User: An isoleucine flanked by two cysteines sits in a loop of my target, an archaeal DUF2769 domain-containing protein. How does my antibody Fv meet it?

Target: MPEEMSPEEMEQKKEMVISMCICPSCPSWVECGEKGGYCFPTIGKSDCINEESGCICGGCPVTEEMGLTNVYYCTRGSEKEQLGK

Starting design: VH: DVQLQESGPSLVKPSQTLSLTCSVTGDSVKNGLWSWIRKFPGNRLEYMGYVDEDGNAYYNPSLKSRISITRDTSKNQYYLDLNSVTTEDTATYYCANLMLDYWGQGTLVTVSA VL: DIVLTQSPATLSVTPGNSVSLSCRASQSVYINLHWYQQKSHESPRLLIKYASTLESGIPSRFSGSGSGTDFTLSINSVETEDFGMYFCQQARVHPFTFGGGTKLEIK

Model: That is target I56, and heavy L33, Y50 and L98 lie against it, numbering sequentially along each chain. All structures and binding effects here are computed, with none measured in an experiment. Each variant is compared with the parent, the best design so far.

User: What does heavy M99G do?

Model: Heavy M99, in CDR-H3, rests on target I22 and P61. The variant is predicted to bind far worse. No reliable pose emerges, but losing the side chain probably uncovers that hydrophobic patch.

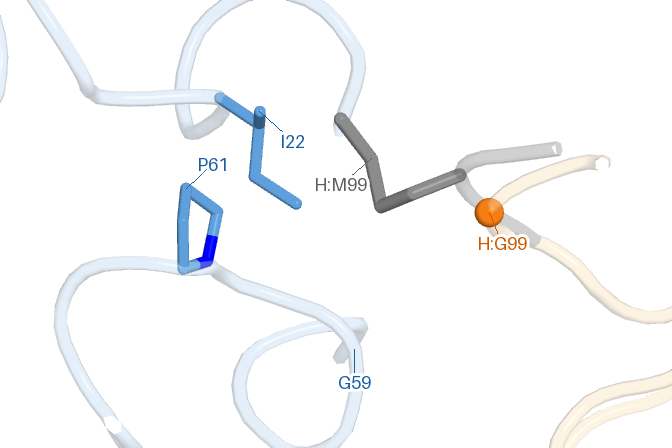
Heavy M99G near target I22, G59 and P61, with the old side chain gray, the new one orange and target residues blue. In every panel, a dashed line is a polar contact in that particular model; the text follows the consensus of the predictions, so the two can differ.

User: And heavy Y58K + light H94Q?

Model: Heavy Y58, in CDR-H2, touches target P27 and hydrogen-bonds to the S53 backbone; light H94, in CDR-L3, touches target S25. Predicted binding is worse, and the pose is uncertain. Losing a ring against proline may hurt, though either mutation could be responsible.

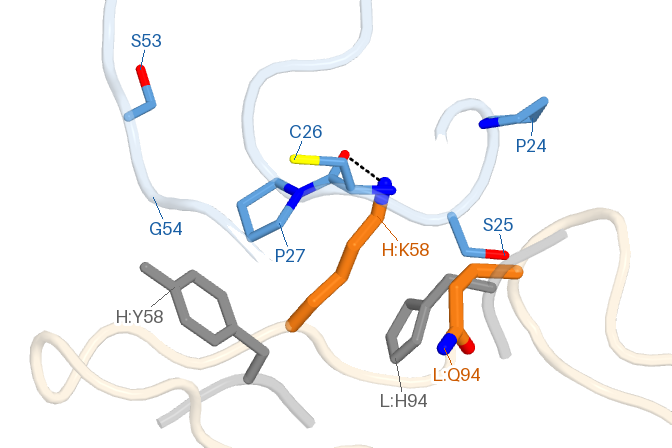
Heavy Y58K + light H94Q near target S25, P27 and S53.

User: What about light I31E + V93Q?

Model: Light I31, in CDR-L1, contacts target S19, while light V93 grazes target P24 and S25. This pair is predicted to bind worse. There is no dependable pose to explain it, though partly burying a glutamate could be costly.

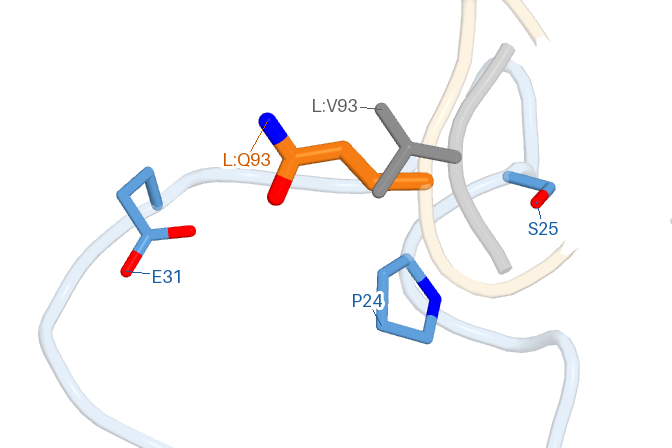
Light V93Q near target P24, S25 and E31.

User: How does heavy D52T fare?

Model: Heavy D52, in CDR-H2, only brushes target C55. The variant is predicted to bind better and becomes the parent. Heavy T52 and Y50 now meet target P27, and hydrogen bonds link heavy Y50 to the target S25 backbone and heavy D54 to target Y72. Some packing on target G58, G59 and P61 is lost. A neutral, methyl-bearing side chain may settle more easily beside proline.

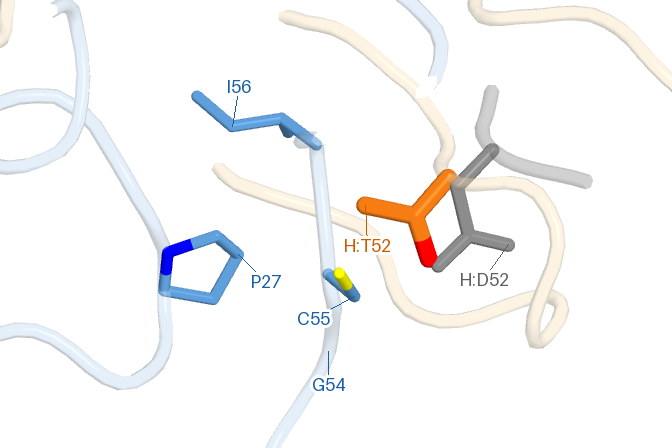
Heavy D52T near target P27, C55 and I56.

User: What happens with heavy E53L + light Y50N?

Model: Heavy E53 skims target C55 and G58; light Y50, in CDR-L2, lies on target P61. Predicted binding is about the same, so the parent stays. The leucine hardly reaches C55, and the asparagine still meets P61. Added packing on target C55 and G58 elsewhere may offset losses, including light N32's hydrogen bond to the target C21 backbone.

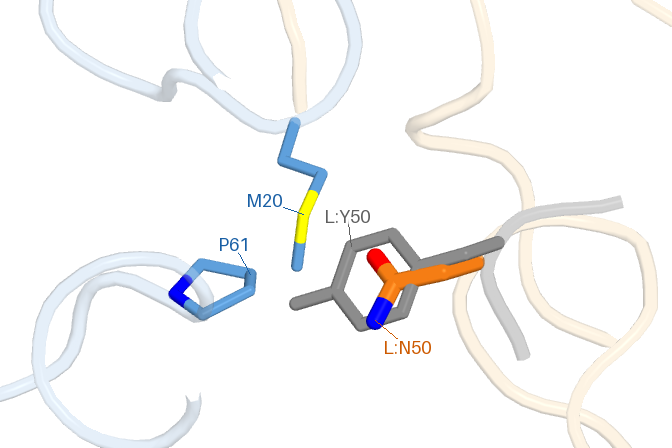
Light Y50N near target M20 and P61.

User: And light R92S?

Model: Light R92, in CDR-L3, hydrogen-bonds to the target backbone at I18, C21 and K35 and leans on P24. With serine, the design is predicted to bind far worse. Its pose is unresolved, but serine is presumably too short to bridge those backbone groups.

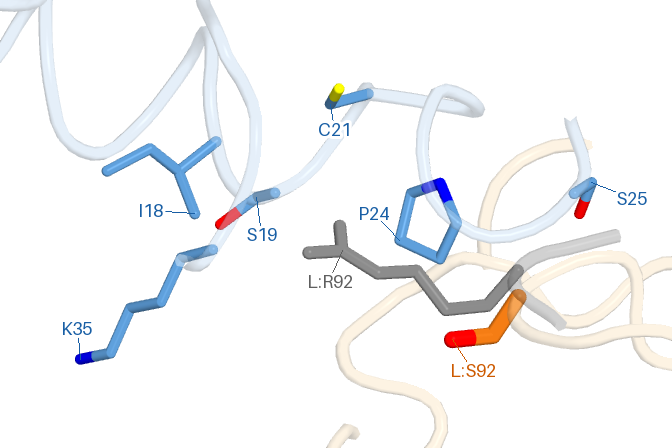
Light R92S near target I18, C21, P24 and K35.

User: What does heavy Y58F change?

Model: In the current parent, heavy Y58 covers target S25, C26 and P27. The variant is predicted to bind better, and the mutation is kept. Phenylalanine retains C26 and P27, while heavy L33 regains target G58. This nonpolar spot seems to suit a ring with no hydroxyl to accommodate.

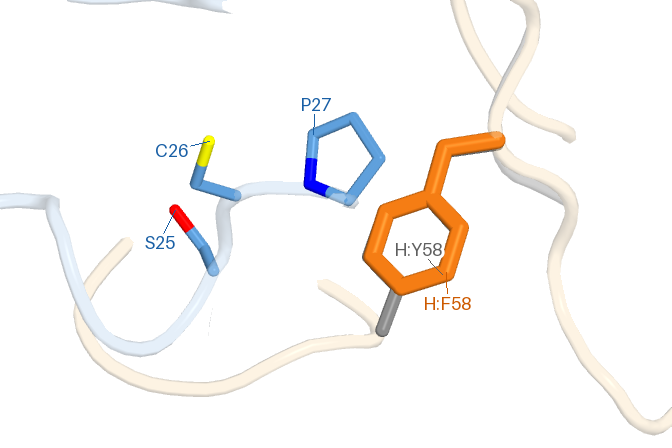
Heavy Y58F near target S25, C26 and P27.

User: How about heavy D54Q + heavy F58Y + light Y30R + light H94Q?

Model: Heavy D54 hydrogen-bonds to target Y72, and heavy F58 covers target C26 and P27. Light Y30 and H94 touch target S19 and S25, respectively. The combination is predicted to bind worse. Heavy Q54 bonds to the target C55 backbone instead and light Q94 keeps S25, but heavy Y58 finds no lasting contact. Light R30 meets target I18 and sits near K35, whose backbone bond to light R92 disappears. Repulsion between the positive charges may contribute, as may the restored hydroxyl.

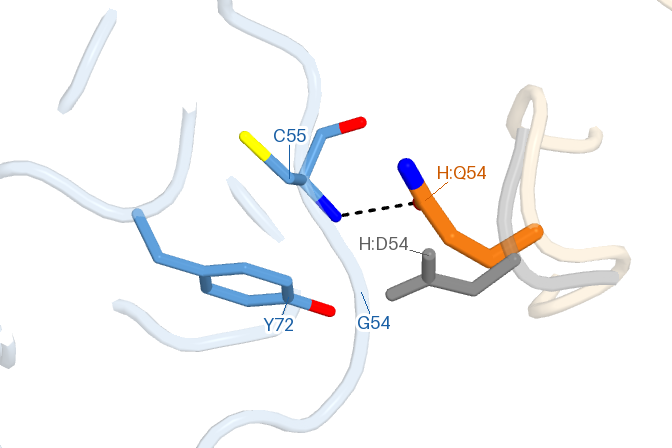
Heavy D54Q near target G54, C55 and Y72.

User: And heavy D54E + heavy N56R + light Y30M + light F96W?

Model: Heavy D54 bonds to target Y72, and heavy N56 touches target S53 and G54. Light Y30 and F96 meet target S19 and S25, respectively. Predicted binding is better, so all four carry forward. Heavy E54 keeps Y72 and adds a hydrogen bond to the target C55 backbone, while heavy R56 bonds to the backbone of target E52 and S53. Light M30 spans target I18 and S19, and light W96 hydrogen-bonds to S25. Longer reach and new donors plausibly help, but no mutation can be singled out.

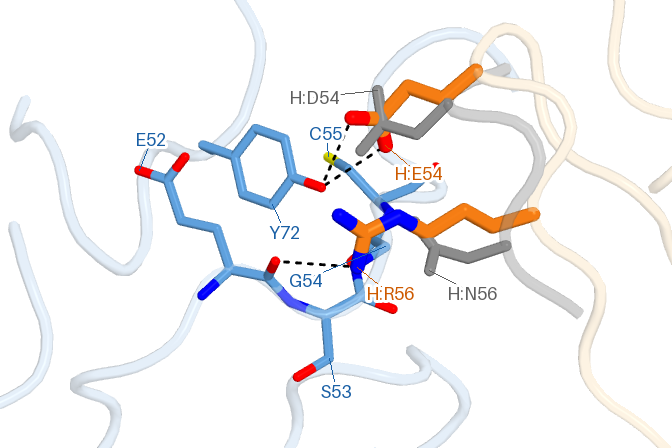
Heavy D54E + N56R near target E52, S53, C55 and Y72.

User: What comes of heavy L98F + light I31L?

Model: Heavy L98, in CDR-H3, sits on target I56 and G59, and light I31 on target S19 and M20. This variant is predicted to bind better and takes over as parent. Heavy F98 keeps both contacts and reaches target I22. Light L31 touches target M16 and S19, forming a backbone-to-backbone hydrogen bond with the latter. The ring may fill the space between the target isoleucines, though the gain belongs to the pair.

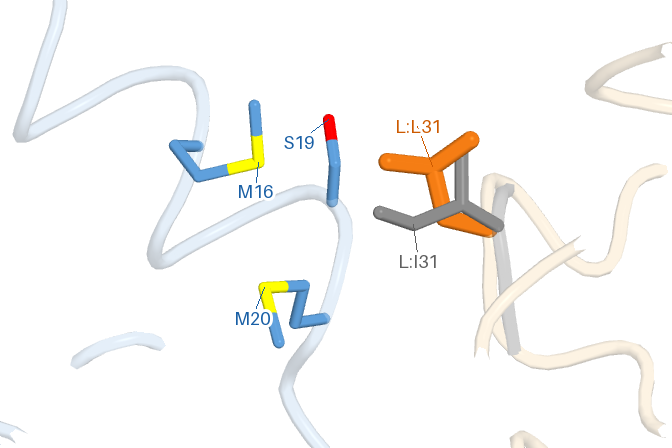
Light I31L near target M16, S19 and M20.

User: What about heavy L33D?

Model: Heavy L33, in CDR-H1, presses against target I56. The prediction is far worse binding. Aspartate makes only glancing contacts, while heavy F98 loses target G59 and heavy M99 loses target I22. A charge probably disrupts this hydrophobic cluster.

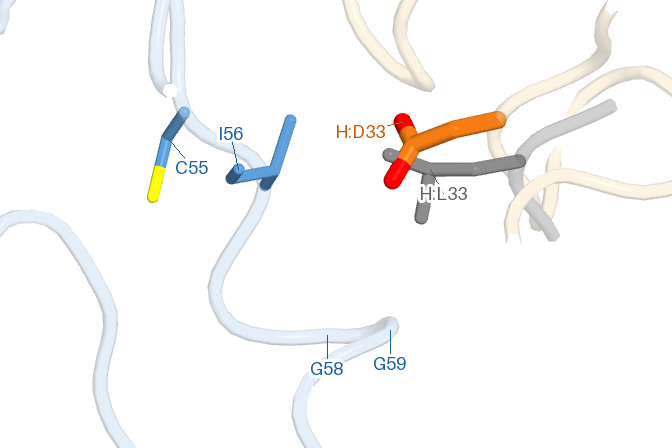
Heavy L33D near target C55, I56 and G59.

User: And heavy F98Y?

Model: Heavy F98 contacts target I22, I56 and G59. With tyrosine, the design is predicted to bind far worse. Of those contacts only I56 remains, and heavy Y50 and E54 lose their hydrogen bonds to the target backbone. The hydroxyl likely fits poorly in a snug, nonpolar space and unsettles its surroundings.

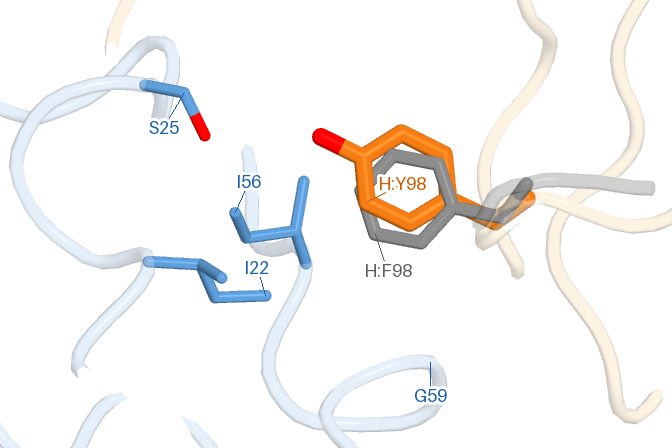
Heavy F98Y near target I22, I56 and G59.

User: How does light V93M fare?

Model: Light V93 scarcely reaches target P24 and S25. Predicted binding is essentially unchanged, and valine stays. Methionine rests on P24, and light H94 gains a backbone-to-backbone hydrogen bond with it. These added contacts don't explain the flat result.

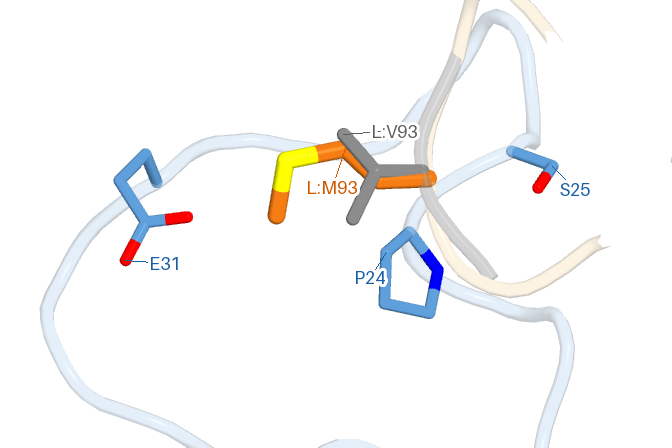
Light V93M near target P24, S25 and E31.

User: What does heavy R56N do?

Model: Heavy R56 touches target S53 and hydrogen-bonds to its backbone. The reversion is predicted to bind about as well, so the parent keeps arginine. Asparagine merely brushes target S53 and G54, suggesting that arginine's bond adds little and that the earlier four-mutation gain may owe more to the other changes.

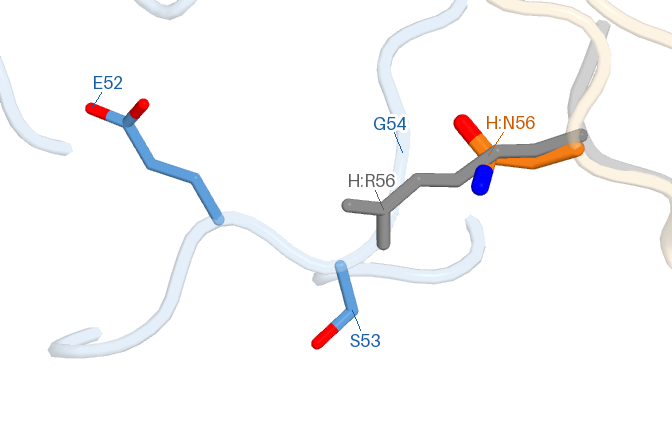
Heavy R56N near target E52, S53 and G54.

User: And heavy F98I?

Model: The heavy F98 ring spans target I22, I56 and G59. Far worse binding is predicted for this variant. Isoleucine holds only I56, and nearby CDR-H2 contacts fall away. Being hydrophobic appears insufficient here; the ring's reach and flat shape probably matter too.

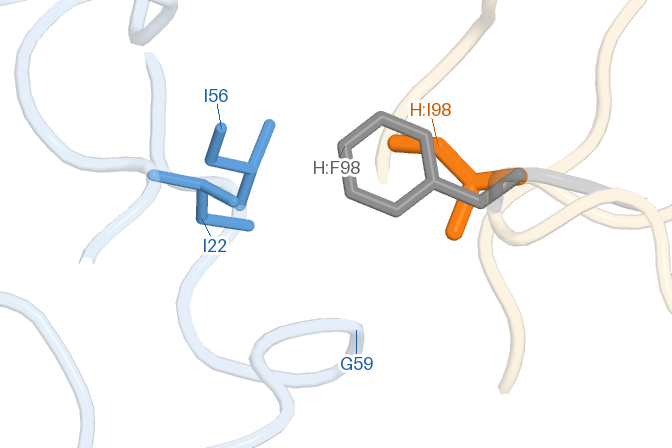
Heavy F98I near target I22, I56 and G59.

User: What happens with heavy F58G?

Model: Heavy F58 lies over target C26 and P27. The variant is predicted to bind worse. Glycine makes no stable contact, supporting the idea that the ring supplies useful packing.

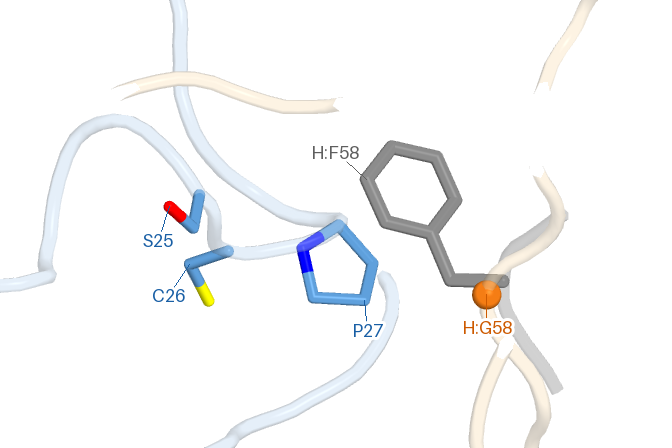
Heavy F58G near target S25, C26 and P27.

User: How about light A91Y + H94V?

Model: Light A91 grazes target I22 and S25, and light H94 touches S25. Together, the mutations make predicted binding worse. Light Y91 meets I22 and hydrogen-bonds to S25 through its own backbone, while light V94 keeps S25. However, heavy F58 loses target C26 and P27, so the added bulk may shift the fit, though neither mutation is isolated.

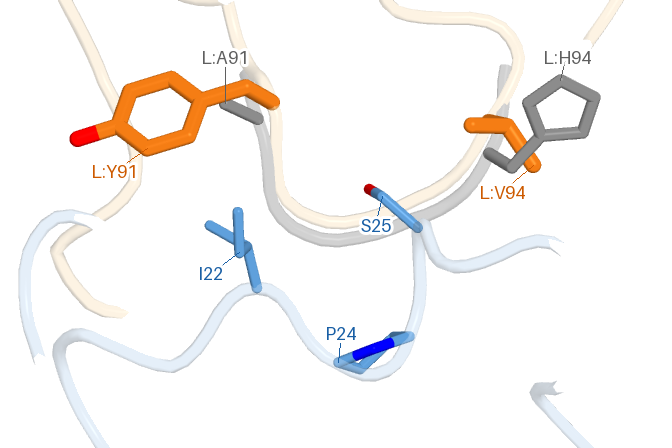
Light A91Y + H94V near target I22, P24 and S25.

User: Which design comes out best overall?

Model: The one carrying heavy D52T + D54E + N56R + Y58F + L98F and light Y30M + I31L + F96W. It is predicted to bind far better than the start, with a confidently modeled interface.

Final design: VH: DVQLQESGPSLVKPSQTLSLTCSVTGDSVKNGLWSWIRKFPGNRLEYMGYVTEEGRAFYNPSLKSRISITRDTSKNQYYLDLNSVTTEDTATYYCANFMLDYWGQGTLVTVSA VL: DIVLTQSPATLSVTPGNSVSLSCRASQSVMLNLHWYQQKSHESPRLLIKYASTLESGIPSRFSGSGSGTDFTLSINSVETEDFGMYFCQQARVHPWTFGGGTKLEIK

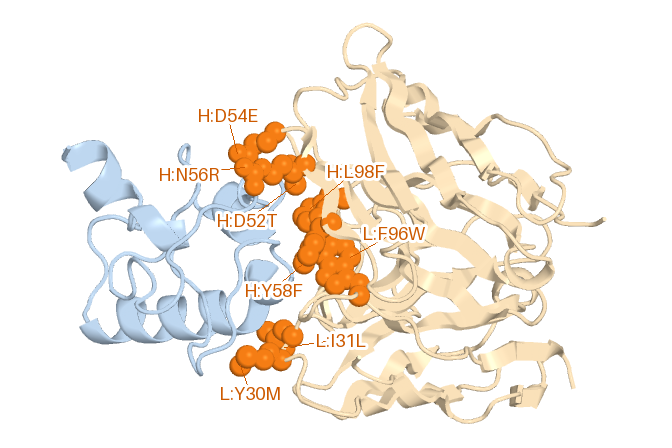
The final complex, with the target pale blue, the binder pale orange and side chains that differ from the start as orange spheres.

User: So what does this target want from a binder?

Model: The predictions favor a hydrophobic center of heavy L33, F98 and M99 over target I22, I56, G59 and P61, alongside the long light R92 bonding to the target backbone. Near target P27, they favor threonine at heavy 52 and phenylalanine at heavy 58. Hydrogen bonding by heavy E54 and light W96, and nonpolar side chains at light 30 and 31, are supported only in combinations. Heavy 56 and light 93 appear more tolerant.

The predictions argue against aspartate at heavy 33, tyrosine or isoleucine at heavy 98, and cutting back heavy 58, heavy 99 or light 92. More tentatively, they disfavor a positive charge near target K35 and bulk at light 91.